# Substitutions in a minibinder against a C-type lysozyme inhibitor domain

The starting design was a helical minibinder of 90 residues that could not be placed on its target with any confidence. That target was a C-type lysozyme inhibitor domain-containing protein from Methylobacteriaceae.

Target sequence: MMKHFVAAIMMISAMPVQADVYRYTCRVDGKSLAVRIDDARKTLRWRNKTYAITVQEDCAKFGWRATRPGEAFDFCTATQGYADFQQGDRLIQCDQDR

Starting design: MSLEEIRNKIRRKFQREFQKSPEFQKLIKELVKKYKLDEKGRSKIMWKVYRAFGRFLVETIEKLIEKGILDEKEIEKKVKEKVKEYLRNL

Computed backbone of the complex, before any changes:
């Protein structure tokens, strides 16, 4: 039984090579709403709320776990220019701003 | 249309279709029943299953591009075939 598996592998899987700010436009009920990620400050802004972010390794390639009291979601950016996340049963799809 | 735009368009289409598919809904029902999940657990497993499909979809598109298939309609056609196989084995 392996009690101490390699923590270094998990640390290596975290990709540090990111731009500091990422902006997306997401479609919700026919409306365009913004997501702004500040990776230097480890924040994500969505619908006038600020979430703390950490690296999310379970996305197709990479993304962020966004959290605040009583609320969390994964913002996944698996391919350049595309992102998605889920709130409740609703999938929200986003395109990165140019 | 750039190659990146083609990838994003195809991914958006098929991830949306997967979320709405009867196969996805049936699998979620089965997992909720099997593991006796509450509402939070159900949401979590929906996201995990959705992301697993996302990984499959990204890998499928990248393999086609690696083979030199760069036409949007041809990529979409081949992805559709692979998604059908994925759903049958779900």
């Amino acid at each position: 039984m392996m009690k101490h598996f390699v923590a270094a592998i998990m640390m290596i899987s975290a990709m540090p090579v990111q731009a500091d700010v990422y902006r997306y436009t997401c479609r919700v009920d026919g409306k365009s709403l913004a997501v702004r990620i500040d990776d230097a400050r480890k924040t994500l802004r969505w619908r006038n709320k600020t979430y703390a972010i950490t690296v999310q390794e379970d996305c197709a390639k990479f993304g962020w776990r966004a959290t605040r009291p009583g609320e969390a979601f994964d913002f996944c950016t698996a391919t350049q220019g595309y992102a998605d996340f889920q709130q409740g049963d609703r999938l929200i799809q986003c395109d990165q701003d140019r | 249309m750039s190659l990146e735009e083609i990838r994003n368009k195809i991914r958006r289409k098929f991830q949306r279709e997967f979320q709405k598919s009867p196969e996805f809904q049936k699998l979620i029902k089965e997992l909720v029943k099997k593991y006796k999940l509450d509402e939070k657990g159900r949401s979590k497993i929906m996201w995990k299953v959705y992301r697993a499909f996302g990984r499959f979809l990204v890998e499928t598109i990248e393999k086609l591009i690696e083979k030199g298939i760069l036409d949007e309609k041809e990529i979409e056609k081949k992805v559709k075939e692979k998604v059908k196989e994925y759903l049958r084995n779900l």

All structures and outcomes here are computed predictions, plausible but untested by experiment. Each candidate was made from the baseline, the best design up to that point. Residues belong to the binder unless marked as the target's.

## 1. R11I and R51A

With R11I and R51A, the candidate was superior by the score and became the baseline. It now had a defined pose, with I11 in helix 1 against target T79 and Y82, and A51 in helix 3 against target C59. Isoleucine plausibly suited the threonine methyl and tyrosine ring, though this pair alone could not show which substitution helped.

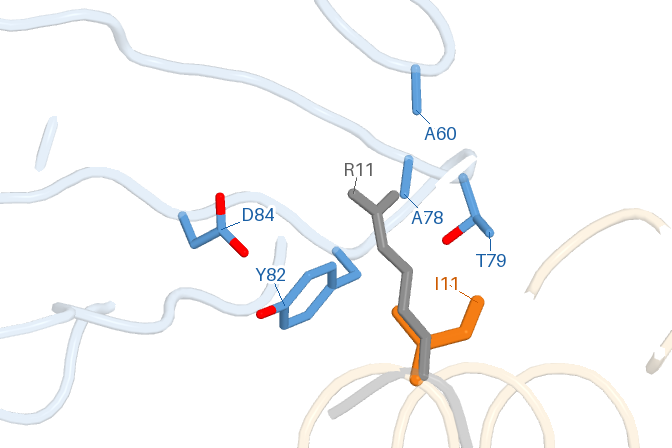
R11I, with the old side chain in gray, the new in orange, and target A60, A78, T79, Y82 and D84 in blue. Only one of the repeated predictions is pictured each time, with dashes for its possible hydrogen bonds; the text follows the consensus of the predictions, so the two can differ.

## 2. S2Y, R12I and Y50K

S2Y, R12I and Y50K were expected to give a far weaker binder. No reliable pose remained. In the baseline, loop residue S2 had no steady contact, but R12 in helix 1 formed a salt bridge with target D95, and Y50 in helix 3 hydrogen-bonded to target D84. Disturbing those two pairings was the likelier cause.

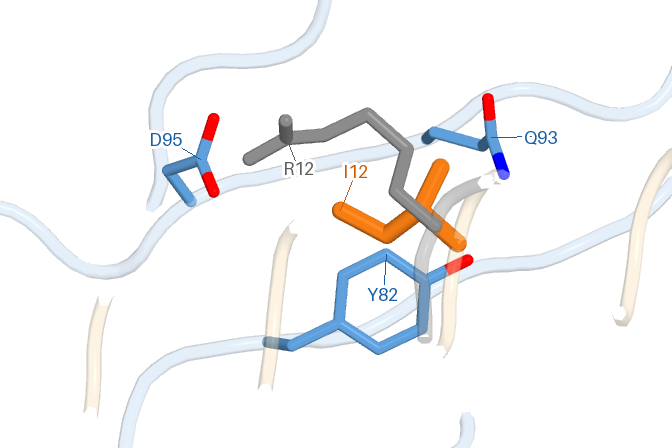
R12I, overlaid on the earlier pose, beside target Y82, Q93 and D95.

## 3. A51R

The reversion A51R was far superior by the score and was carried forward. Where alanine had only rested on target C59, arginine reached target C76 and formed a salt bridge with target D84, suggesting that this site rewarded a longer side chain. R42 gained a salt bridge to target D89, while K48 lost one to target D58. The new baseline differed from the start only by R11I, which established that substitution's value.

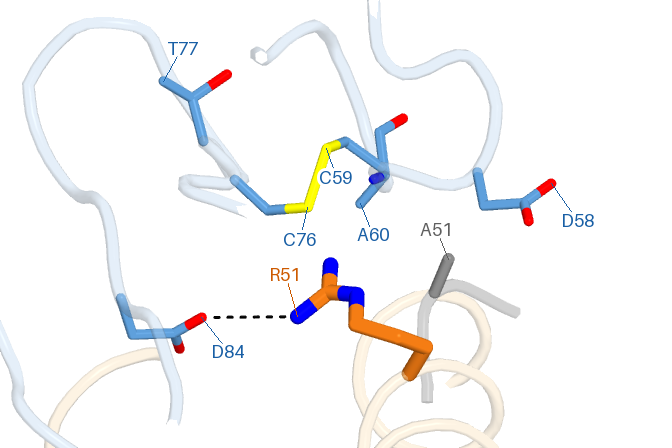
A51R among target D58, C59, C76 and D84.

## 4. R16N, Y50W and R55V

Combining R16N, Y50W and R55V made a candidate far inferior by the score. R16 in helix 1 had hydrogen-bonded to target Q93, and R55 in helix 3 to the backbone of target D58; their shorter replacements hardly reached the target. W50 still lay against target D84 and L91 but lacked tyrosine's hydrogen bond. Any of these losses could have contributed.

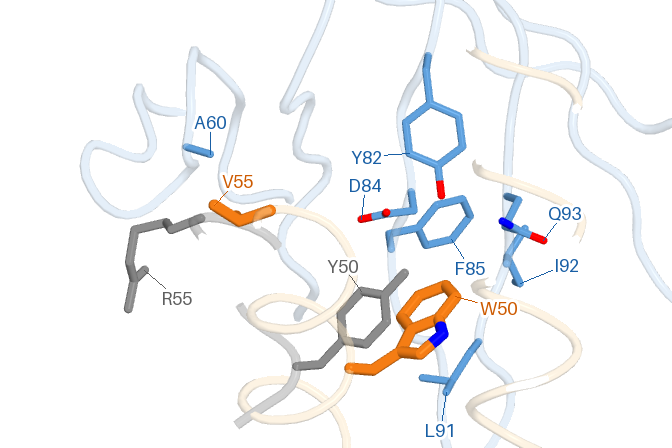
Y50W and R55V with target A60, D84, L91 and Q93.

## 5. R16N

On its own, R16N was expected to yield a weaker binder. Arginine had both packed against and hydrogen-bonded to target Q93, whereas asparagine only grazed it, probably being too short. A new salt bridge from R55 to target D58 did not make up the difference.

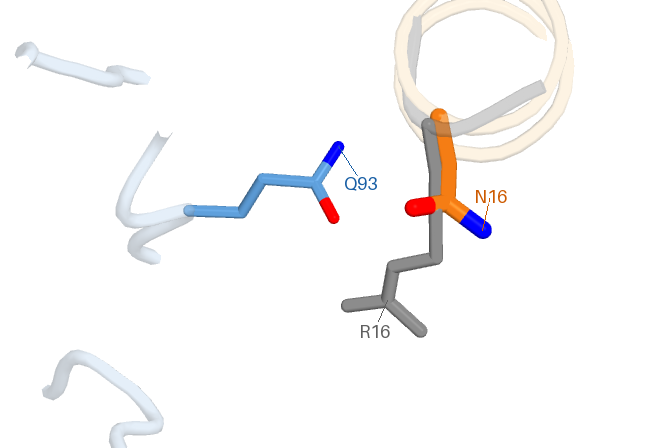
R16N next to target Q93.

## 6. E4N and N8D

The helix 1 pair E4N and N8D was inferior by the score. Position 4 lost only a glancing contact with target G81. D8, like N8, hydrogen-bonded to target T79 and lay against target G81 and Y82. Although packing shifted elsewhere, the contacts did not clearly explain the decline.

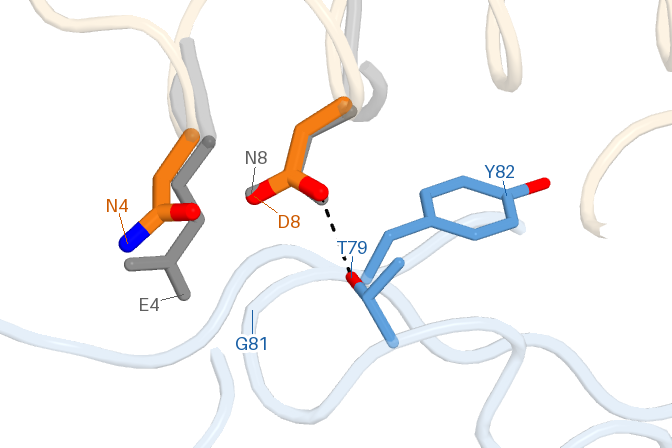
N8D and E4N near target T79, G81 and Y82.

## 7. N8K, M46K and Y50I

A far weaker binder was expected from N8K, M46K and Y50I. K8 formed a salt bridge with target D95, and K46 in helix 3 formed one with target D89. However, the hydrogen bonds from N8 to target T79 and from Y50 to target D84 disappeared, and I50 merely brushed target Q86. Added charge pairs apparently could not replace those contacts.

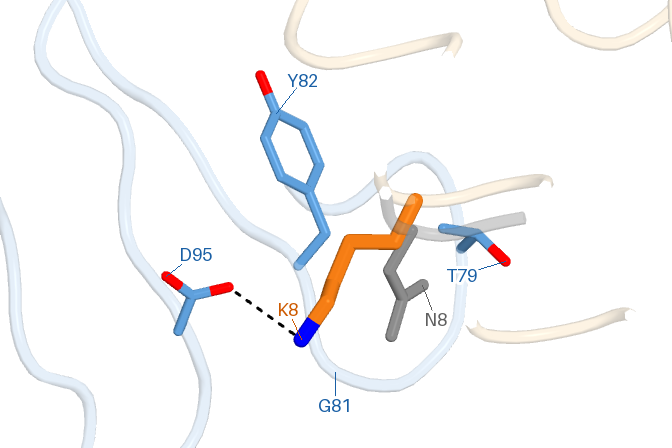
N8K with target T79, G81, Y82 and D95.

## 8. R55V

The single substitution R55V was far inferior by the score. Valine still touched target A60, but its hydrocarbon side chain could not donate a hydrogen bond to the backbone of target D58. I11 and R16 also lost packing, so R55 may have steadied the whole binder by holding this target loop.

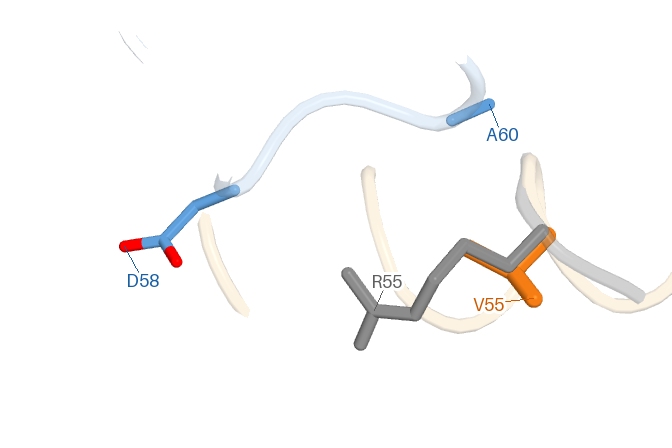
R55V beside target D58 and A60.

## 9. R12N, R16T and W47N

The candidate carrying R12N, R16T and W47N was expected to be a far weaker binder. Its placement became uncertain. W47 in helix 3 had covered target D74, C76, F85 and Q86, while the arginines had engaged target Q93 and D95. Shrinking all three probably loosened both helices at once.

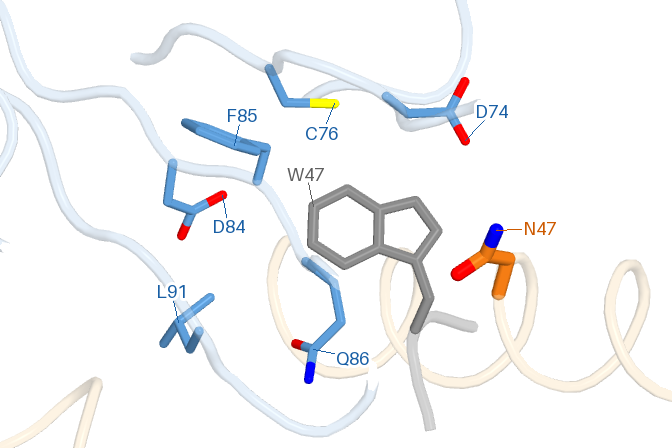
W47N with target D74, C76, F85 and Q86.

## 10. N8D, I11R and V49I

Together, N8D, I11R and V49I were inferior by the score. D8 preserved the contacts of N8, and position 49 in helix 3 had no lasting contact with either side chain. R11 kept target Y82 but lost target A78, consistent with a nonpolar preference there. R55 also lost its hydrogen bond to the target backbone, so the cause remained mixed.

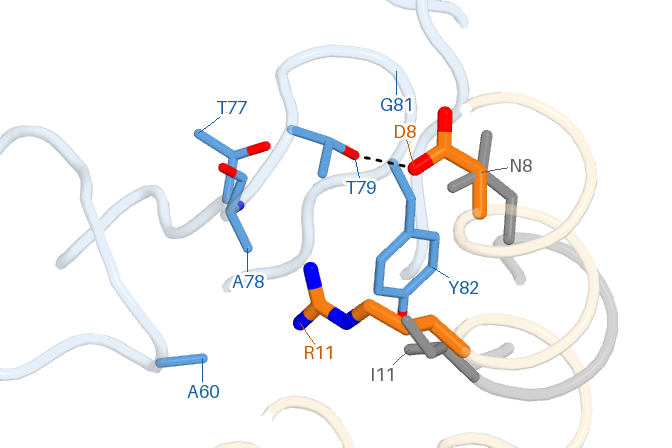
N8D and I11R near target A78, T79, G81 and Y82.

## 11. R12E, Q15A and Y50F

R12E, Q15A and Y50F left the design far inferior by the score. It could no longer be placed reliably. In the baseline pose, E12 would have faced the like charge of target D95, and F50 would have lacked the hydroxyl that bonded to target D84. Q15 in helix 1 had made only faint contacts, making it a less likely cause.

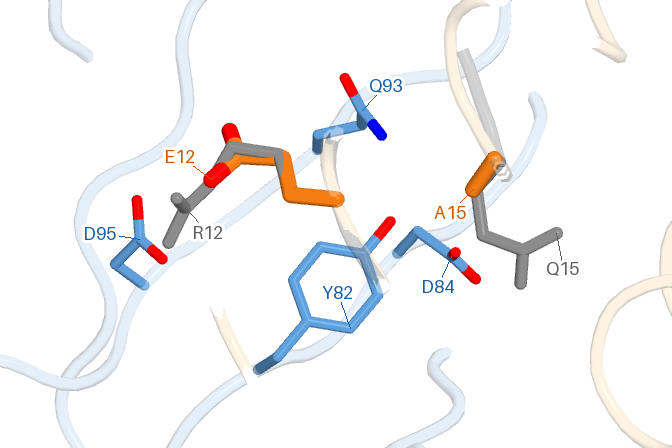
R12E and Q15A, overlaid on the earlier pose, with target Y82, D84, Q93 and D95.

## 12. R51D and R55Y

With R51D and R55Y, the expectation was a far weaker binder. No convincing pose emerged. Aspartate put a negative charge where R51 had paired with target D84, probably turning attraction into repulsion. Tyrosine meanwhile replaced the arginine that had held the backbone of target D58.

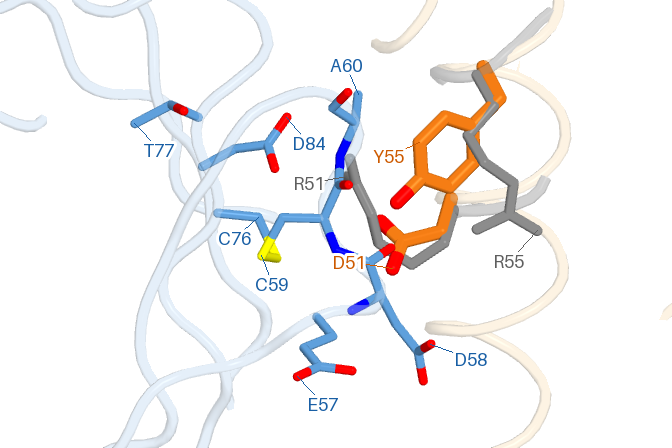
R51D and R55Y, overlaid on the earlier pose, with target D58, A60, C76 and D84.

## 13. M46H, W47Y and R51F

M46H, W47Y and R51F were expected to give a stronger binder, and all three entered the baseline. Position 46 traded packing on target D89 for a hydrogen bond to target Q86. Y47 covered less of the target than tryptophan had but bonded to the backbone of that same glutamine. F51 gave up the salt bridge to target D84 and spread across target Q56, D58, D74 and C76.

Q19 in helix 1 also gained hydrogen bonds, and K48 recovered its salt bridge as R42 lost its own. Broad aromatic packing may have outweighed the lost charge pairing, but no substitution could be credited alone.

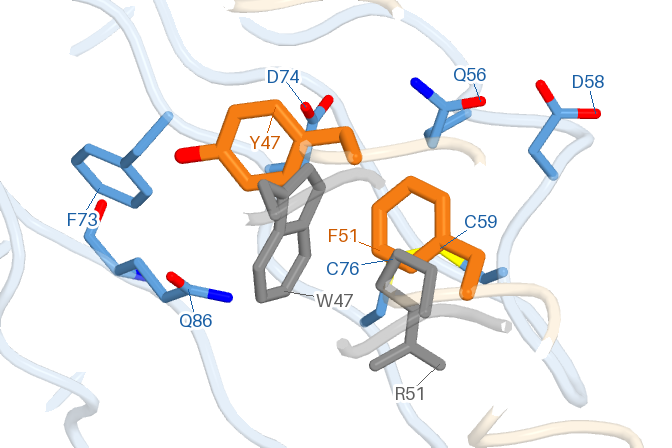
W47Y and R51F among target Q56, D58, D74, C76 and Q86.

## 14. F51W

F51W was superior by the score and became the baseline. The larger ring lay across target A60, C76, T77, A78 and D84, while Y47 occupied the patch that F51 had covered. Q15 gained a hydrogen bond to target D84. The benefit plausibly came from two aromatic side chains filling adjacent surfaces.

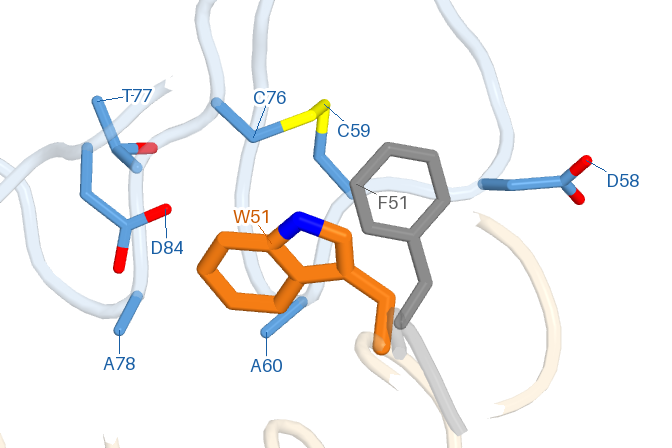
F51W with target A60, C76, T77, A78 and D84.

## 15. I11R, Y47W and W51R

Restoring starting residues through I11R, Y47W and W51R was far inferior by the score. Like the start, from which it differed only by M46H, this candidate had no dependable pose. I11 and W51 had both packed around target A78, and two flexible, charged arginines probably suited that patch poorly. The effect of Y47W could not be separated.

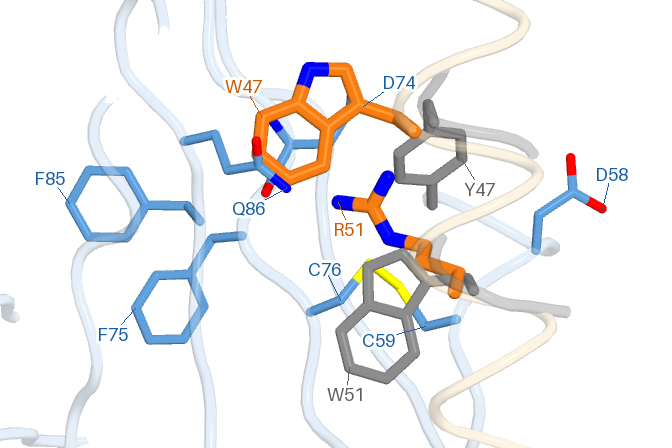
W51R and Y47W, overlaid on the earlier pose, with target D58, D74, C76 and Q86.

## 16. R16N

Applied to this baseline, R16N was expected to produce a far weaker binder. Asparagine kept a hydrogen bond to target Q93 but lost arginine's packing against target L91 and Q93. Y47 gained contacts, but R12, Q15 and Q19 each lost a hydrogen bond, suggesting that the long arginine helped seat helix 1.

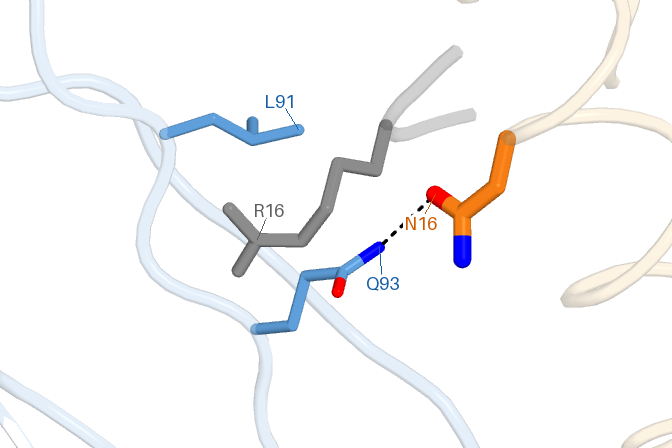
R16N beside target L91 and Q93.

## The final design

Candidate 14 was the best overall, differing from the start by R11I, M46H, W47Y and R51W. It was far superior to the start by the score, and its interface was predicted with confidence.

Final sequence: MSLEEIRNKIIRKFQREFQKSPEFQKLIKELVKKYKLDEKGRSKIHYKVYWAFGRFLVETIEKLIEKGILDEKEIEKKVKEKVKEYLRNL

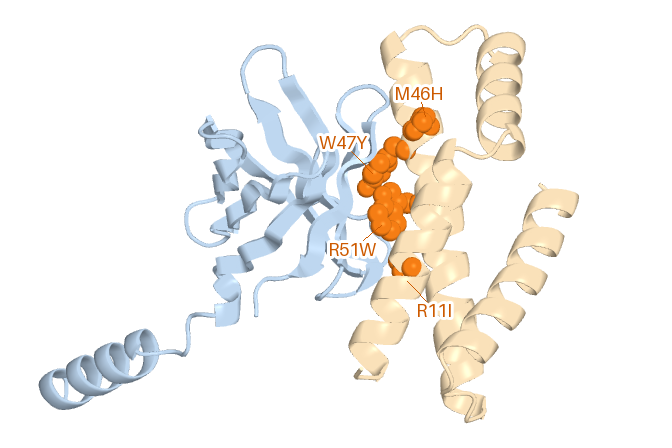
The final complex, with the target in pale blue, the binder in pale orange, and side chains that differ from the start as orange spheres.

## What this target wants from a binder

The predictions favored two helices laid across the target's strands and adjoining loops. On helix 1, they preferred nonpolar isoleucine at position 11 against target A78 and Y82, and a long arginine at 16 along target L91 and Q93. On helix 3, they preferred a large aromatic at 51, with tryptophan best among those tried, and arginine at 55 to reach the backbone of target D58.

Evidence from combined substitutions was less direct. It supported R12 opposite target D95, the Y50 hydroxyl at target D84, neutral N8 at target T79, a hydrogen-bonding H46 at target Q86, and aromatic Y47 beside W51.

The predictions argued against shortening the arginines at 12, 16 and 55, replacing Y50, or placing acidic residues opposite the target's aspartates. Extra salt bridges did not reliably compensate for lost packing and hydrogen bonds.